Designing a minibinder against an HTH crp-type domain-containing protein

A phenylalanine sits in a loop between a strand and a helix of the target, an HTH crp-type domain-containing protein from Hyphomicrobiales. The surrounding site mixes hydrophobic and charged side chains.

Target sequence: MVAQHDTVWRTRDDLGFVAVVLSGTVSLSLYLPDGRHQIVALQFPLSIIGAIAGGTGLEIVAEETTRICSFPRSHFENVLSRNREMELEFRDQIGVQLDEARNWLLTVGRKTARERVATYLDQLSRGARSIDVSEEHRGLRLPLSRGAMADFLGLTIETVSRRMADLKREGIVDFHDASFAQILSPARLASATGNHLLGEPAKFSRHQPADNQPLTSTPSESA

Starting binder, 94 residues: QEDRVDEAAKFLRKLFEFVEEALEDGDDIDPESFFVVPMGPGSFSNFSDFLEDAKRFRRRGDDDDDDDDFFFFESREDLEELFEEVREELRRRQ

A model of the two together, with the target as the first chain:
Amino acid sequence: MVAQHDTVWRTRDDLGFVAVVLSGTVSLSLYLPDGRHQIVALQFPLSIIGAIAGGTGLEIVAEETTRICSFPRSHFENVLSRNREMELEFRDQIGVQLDEARNWLLTVGRKTARERVATYLDQLSRGARSIDVSEEHRGLRLPLSRGAMADFLGLTIETVSRRMADLKREGIVDFHDASFAQILSPARLASATGNHLLGEPAKFSRHQPADNQPLTSTPSESA
Amino acid sequence: QEDRVDEAAKFLRKLFEFVEEALEDGDDIDPESFFVVPMGPGSFSNFSDFLEDAKRFRRRGDDDDDDDDFFFFESREDLEELFEEVREELRRRQ
Repeated sequence: MVAQHDTVWRTRDDLGFVAVVLSGTVSLSLYLPDGRHQIVALQFPLSIIGAIAGGTGLEIVAEETTRICSFPRSHFENVLSRNREMELEFRDQIGVQLDEARNWLLTVGRKTARERVATYLDQLSRGARSIDVSEEHRGLRLPLSRGAMADFLGLTIETVSRRMADLKREGIVDFHDASFAQILSPARLASATGNHLLGEPAKFSRHQPADNQPLTSTPSESA
Repeated sequence: QEDRVDEAAKFLRKLFEFVEEALEDGDDIDPESFFVVPMGPGSFSNFSDFLEDAKRFRRRGDDDDDDDDFFFFESREDLEELFEEVREELRRRQ
């Protein structure tokens, strides 16, 4: 049982500690003054939270039951100062997070609603998040509610639900509830992302141009 | 995928080596400043307050159903066990 609407903490307030996600999912969000918000990052197991001091006002929310390992920032920085190999590995992890943020910026800014939903599912299915798929348990565990998916993808809840239903109808995914899905055709899911083939043949782009989905049309139906 | 899990696991192992060295050298570090806590959906004002509350609550030895995963690092064996659990969990999901 999970209540997913509460803010856990904000990065600018917690510069003294660093945390590693051990299980579950944490989101990072930014808010506009009128209460609209955007999830700008998802943090999965082995992600480091709070390591970079920032004045951006990021809010950190546990999207599901999550376990973290916490330690003082001073100890973390001391380890890095004494261990060049760890410092390089940390820099690489920051680079990966930056690349992920850039990919999501591209996705929200230019992909169609279908491509955004497919990209989300494809990345979950390829990463460490493709958990429990084959063991008599149903599907890929989906860490975000439909509302949180909408907040992440810059879509309305209705649009997310419609695009999920489309993928199910086409036999690409299957699902019975909001927290689990099964990827029936990884190849077709990858094609639906628009990453490898720029989507379907050019006709797909003709019907749904990448920027025809309004990013500001109150997709935050969660309020 | 496997590369990201391996790199993250290697990072945690090196962090464990730091904790172990500090414990063996004695009093440079409080092992209870490294702890595992479940984060349920809940209202917290900030990360520091959350961590201080978690430390205070768990040090008193209260044991209810929601914190069976709550864990302080008191020894190298604790960290090794946690590391293997996380690695197996992530590998299993691949």

All structures and binding changes here come from computation, not measurement. Each variant makes one or more replacements in the running best, initially the starting binder, which cannot be placed reliably on the target.

1. Q1E puts a negative charge on the binder's first residue, a loop glutamine with no assignable contacts. Predicted binding is preserved. The binder still cannot be placed, and the starting design stays.

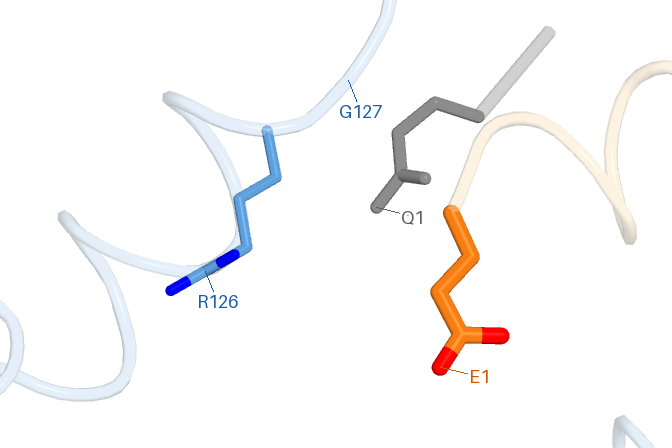
Q1E with target Arg126 and Gly127; in close-ups the old side chain is gray, the new one orange and the target's residues blue. Throughout, dashed lines are the polar contacts of just the one model drawn; a bond that most other predictions lack is treated as absent in the text.

2. Q1N shortens the same glutamine while keeping its amide. The modelled interface is about equal to that of the running best. The pose remains uncertain, and neither replacement at this terminus is kept.

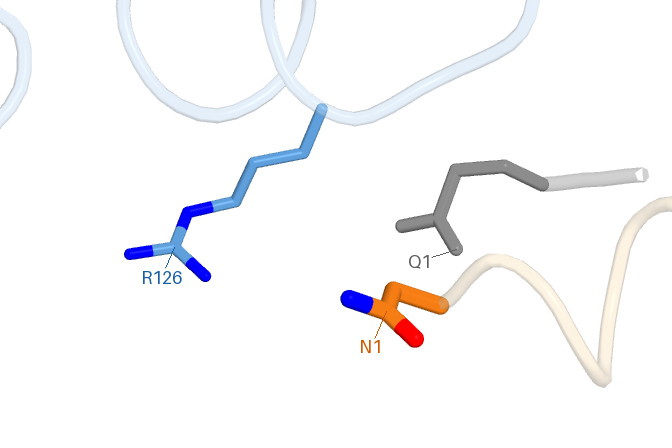
Q1N with target Arg126, the old binder overlaid on the new pose.

3. S43N/R93M changes a serine in the binder's second strand and an arginine in its third helix, neither with known partners. The prediction is that the pair does essentially nothing to binding. No dependable pose emerges to interpret.

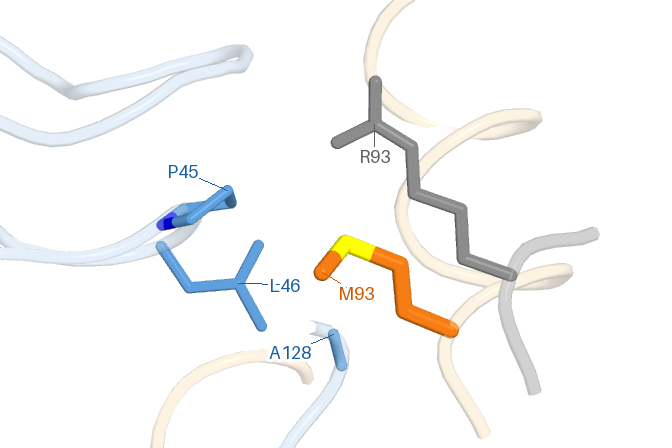
R93M with target Pro45, Leu46 and Ala128, the old binder overlaid on the new pose.

4. G42H/S43K enlarges two small residues in the binder's second strand, whose contacts are likewise unknown. This variant is expected to stick about as well as the running best. Its placement is still unresolved.

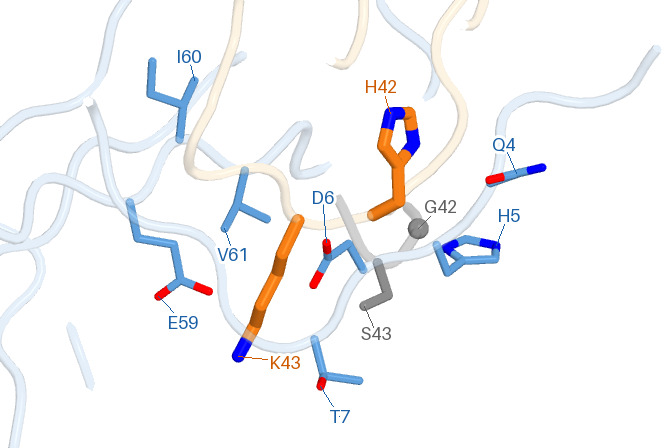
G42H/S43K with target Gln4 to Thr7 and Glu59 to Val61, the old binder overlaid on the new pose.

5. M39F swaps a flexible methionine in the binder's first strand, with no established partner, for a rigid aromatic ring. Computed binding is preserved, the pose stays unsettled, and the starting design remains.

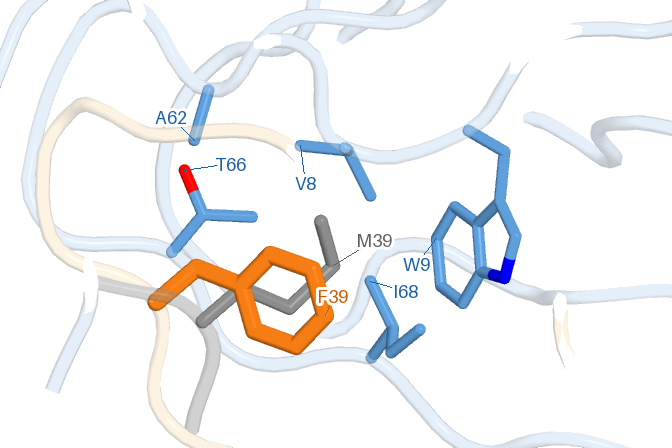
M39F with target Val8, Trp9, Ala62, Thr66 and Ile68.

6. F34S exchanges a binder loop phenylalanine, also without assignable contacts, for a small polar residue. The modelled interface is worse than that of the running best. Losing hydrophobic surface may be the cost, but neither design has a pose firm enough to show this.

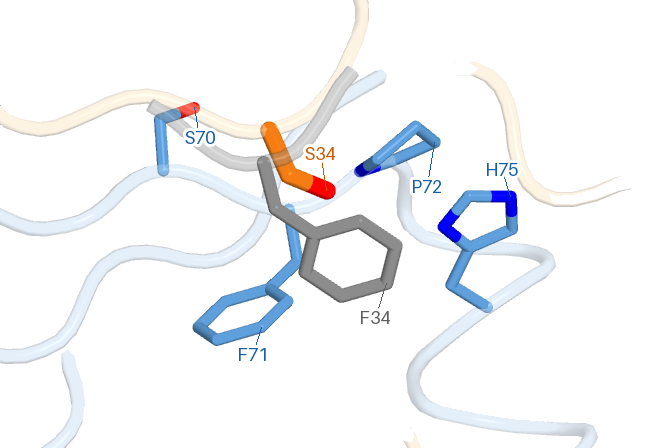
F34S with target Ser70, Phe71, Pro72 and His75.

7. K10S/R93H replaces two long, positive side chains in the binder's first and third helices, neither with known contacts. The pair is predicted to enhance binding. Contacts can now be read: binder His93 rests against target Leu46, while Ser10 has no consistent partner. A compact ring may suit that leucine, though the two effects cannot be separated. Both replacements carry forward.

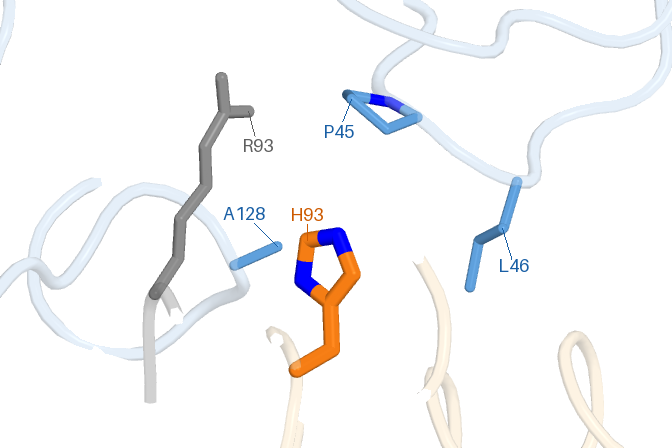
R93H with target Pro45, Leu46 and Ala128, the old binder overlaid on the new pose.

8. S45I replaces a serine in the binder's second strand that only grazes target Asp6 through Trp9. This variant is expected to stick better than the running best. Ile45 forms a backbone hydrogen bond with target Ile60. Binder Ser43 gains another with target Ala62, and binder Phe44 meets target Glu59 and Val61, although binder Met39 stops packing against target Thr66. Branched residues such as isoleucine favor extended backbones, which probably helps the strands pair. S45I carries forward.

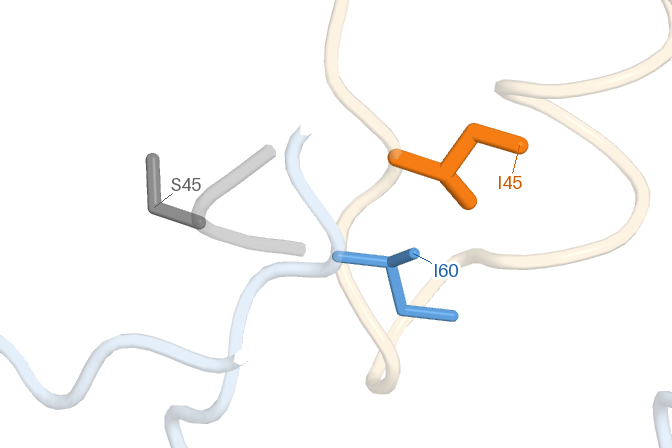
S45I with target Ile60.

9. N46P changes the next binder strand residue, an asparagine lying against target Glu59. Predicted binding is diminished. Pro46 only brushes target Leu58 and Glu59, and binder Phe50 loses target Ile60, though binder Val19 gains target Phe71. Proline restricts the backbone and lacks an amide hydrogen, which may make this strand harder to seat.

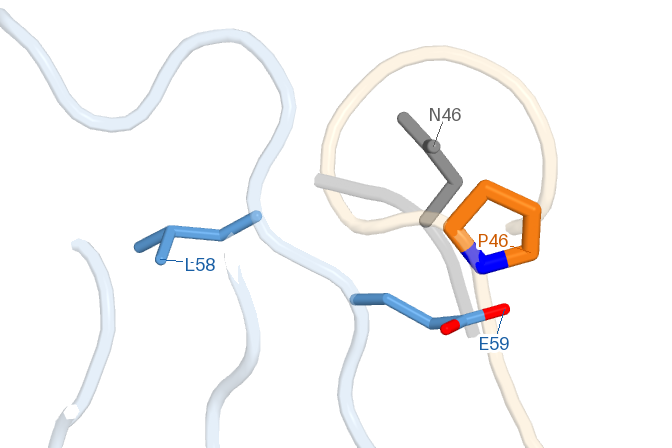
N46P with target Leu58 and Glu59.

10. P38E/L90I replaces a first-strand binder proline that skims target Thr66 and a third-helix leucine resting on target Leu46. The modelled interface is far better than that of the running best. Glu38 lies against target Thr65 and Arg67, forming a salt bridge with the arginine, while Ile90 keeps only slight contact with Leu46. Binder Val19 gains target Phe71, binder Val36 gains target Cys69, and binder Met39 trades target Ile68 for Ile60. Charge pairing and a proline-free strand plausibly explain the gain, but neither replacement is tested alone. Both carry forward.

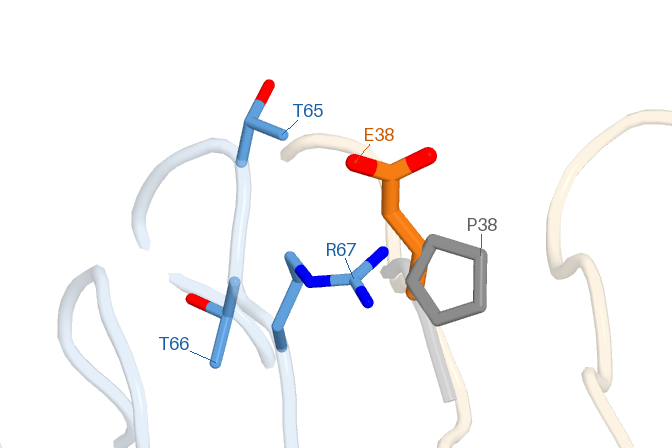
P38E with target Thr65, Thr66 and Arg67.

11. V5R/N46P changes a first-helix binder valine that grazes target Leu46, along with the asparagine against target Glu59. The prediction is little change in binding. Arg5 brushes target Gly127 and Ala128, and this time Pro46 keeps the Glu59 contact. Gains and losses elsewhere may cancel. With a changed background and a second replacement, it is unclear why proline is tolerated here. The running best stays.

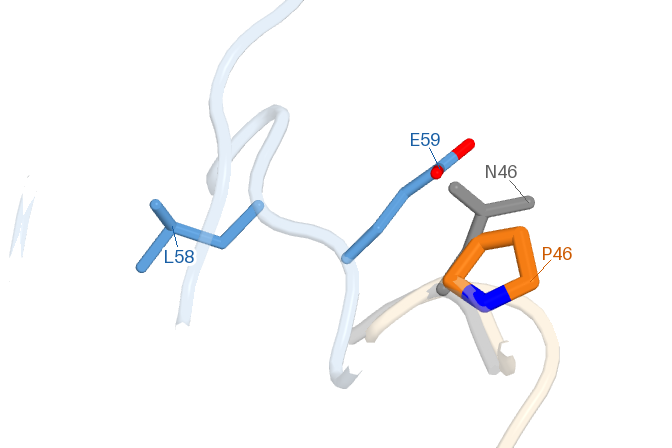
N46P with target Leu58 and Glu59.

12. F71Y adds a hydroxyl to the binder's own Phe71, a third-strand residue in marginal contact with target Arg67. This variant is expected to stick about as well as the running best. The tyrosine stays peripheral, which probably explains the indifference, and binder Phe18 gains target Asn83 and Met86 without clear benefit. It is not kept.

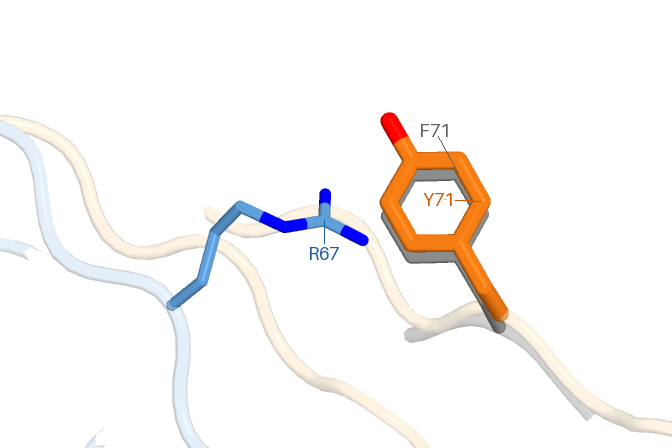
Binder F71Y with target Arg67.

13. V37A/N46P trims a first-strand binder valine that packs and backbone-bonds with target Ile68, and again replaces the asparagine against target Glu59. Computed binding is diminished. Ala37 keeps both interactions, but Pro46 has no stable partner. Binder Val36, Met39 and Phe50 lose target Arg67, Ile60 and Ala19, respectively. Both replacements lower strand propensity, so either could be responsible.

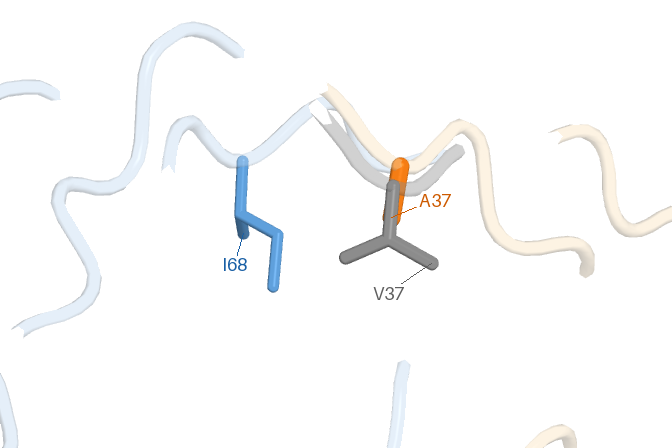
V37A with target Ile68.

14. A9F enlarges an alanine in the binder's first helix that just reaches target Leu46. The modelled interface is far worse than that of the running best. Phe9 finds no lasting partner. Despite some gains elsewhere, binder Arg4 loses target Val96, binder Leu12 loses target Ile48, and the salt bridge from binder Lys14 to target Glu89 disappears. The ring probably displaces the helix.

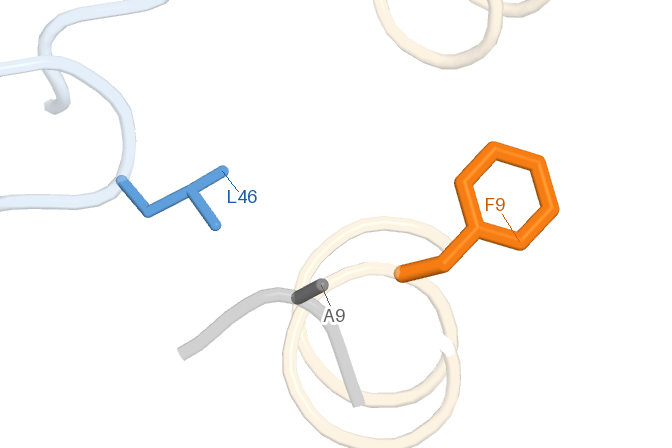
A9F with target Leu46.

15. V86A shrinks a valine in the binder's third helix that lightly touches target Leu22. It is predicted to reduce binding sharply. Ala86 makes the same light contact, so the cause seems indirect. Binder Glu38 loses its salt bridge to target Arg67, binder Phe50 loses target Ala19, and binder Phe47 shifts from target Gly55 to Gly50. The valine may support the binder's own core.

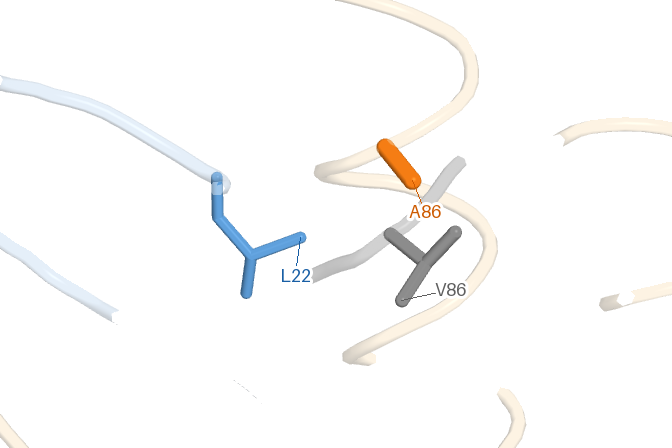
V86A with target Leu22.

16. L15P/I45L replaces a first-helix binder leucine nestled against target Phe71, Phe76 and Val79, and the isoleucine backbone-bonded to target Ile60. This variant is expected to stick far worse than the running best. Leu45 keeps the bond, but Pro15 retains only Phe71, and binder Arg4, Phe11 and Val19 each lose a contact. A proline disrupting the helix is the likelier cause, though it is not isolated.

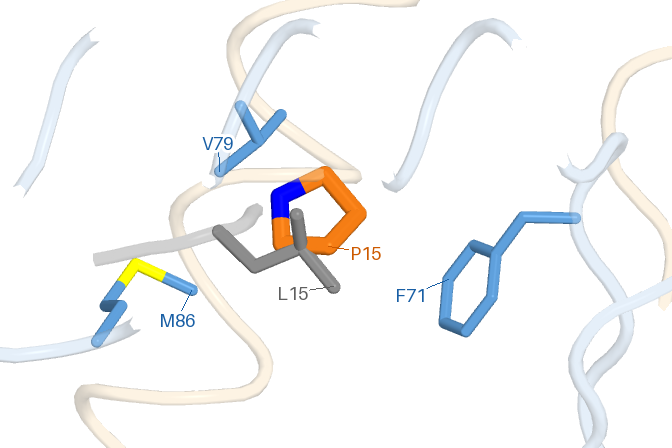
L15P with target Phe71, Val79 and Met86, the old binder overlaid on the new pose.

17. A8K/V86A lengthens a first-helix binder alanine that skims target Leu46 and Gln93, and again trims the valine near target Leu22. Predicted binding is greatly diminished. Lys8 packs against Leu46 and Ala86 stays marginal, while binder Met39, Phe47 and Glu85 lose target Ile60, Gly55 and Leu22, respectively. V86A alone also gives a large drop, so the lysine's effect is unclear.

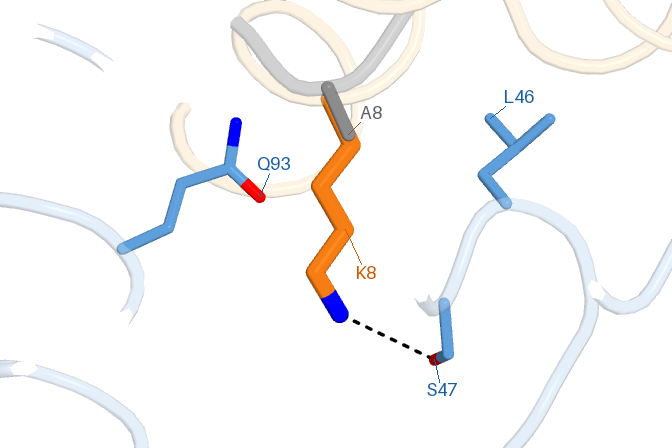
A8K with target Leu46, Ser47 and Gln93.

18. P41K replaces a binder loop proline lying against target Glu64. The modelled interface is about equal to that of the running best. Lys41 keeps that contact but forms no salt bridge with Glu64, and other contacts merely reshuffle. Placing opposite charges close together seems insufficient, and the replacement is not kept.

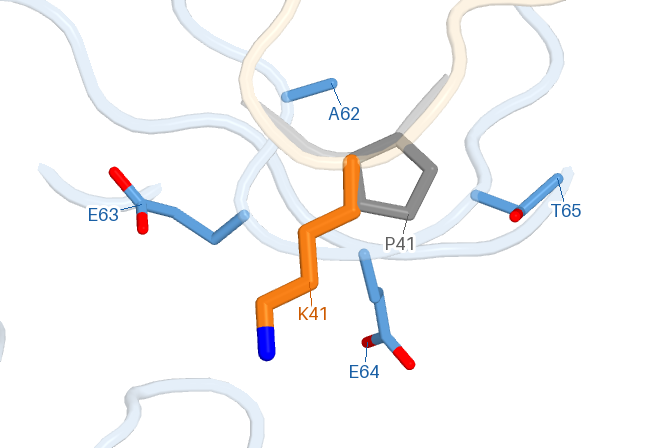
P41K with target Ala62, Glu63, Glu64 and Thr65.

The best design overall is variant 10, carrying K10S/P38E/S45I/L90I/R93H. It has a confidently modelled interface and is predicted to bind far better than the start.

Final binder: QEDRVDEAASFLRKLFEFVEEALEDGDDIDPESFFVVEMGPGSFINFSDFLEDAKRFRRRGDDDDDDDDFFFFESREDLEELFEEVREEIRRHQ

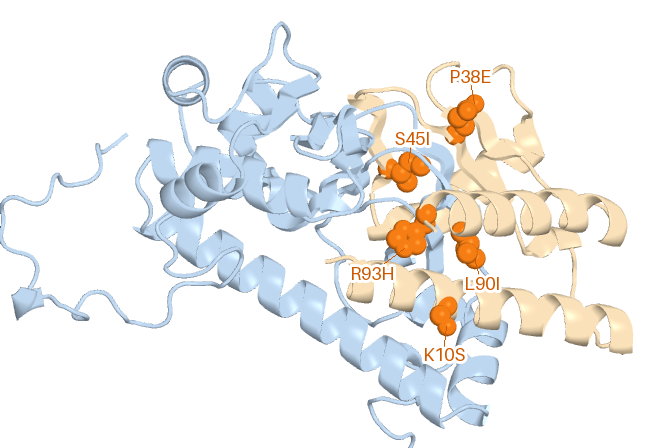
The final complex, with the target pale blue, the binder pale orange and side chains that differ from the start as orange spheres.

For this target, the predictions favor backbone pairing along two strand edges. Binder Phe35, Val37 and Met39 hydrogen-bond to target Ser70, Ile68 and Thr66. Binder Gly42 and Ser43 bond to target Ala62, Ile45 to target Ile60, and Phe47 to target Leu58. Strand-forming side chains suit these stretches, notably isoleucine at binder position 45, and an acid at position 38 can pair with target Arg67.

The modelled interface also relies on hydrophobic side chains, many never varied. Binder Phe11, Leu12, Leu15, Phe16 and Phe34 cover a patch including target Ile48, Phe71, Phe76 and Val79, while binder Phe47 and Phe50 cover target Phe17 and Ile60. Binder His93 rests on target Leu46, and binder Lys14 and Glu85 form salt bridges with target Glu89 and Arg67.

In the binder, the predictions favor keeping Ala9 small, Phe34 large and Val86 as valine. They argue against proline in the first helix or the pairing strands, where Pro46 is neutral at best, and show no advantage from the replacements tried at binder positions 1, 41 and 71.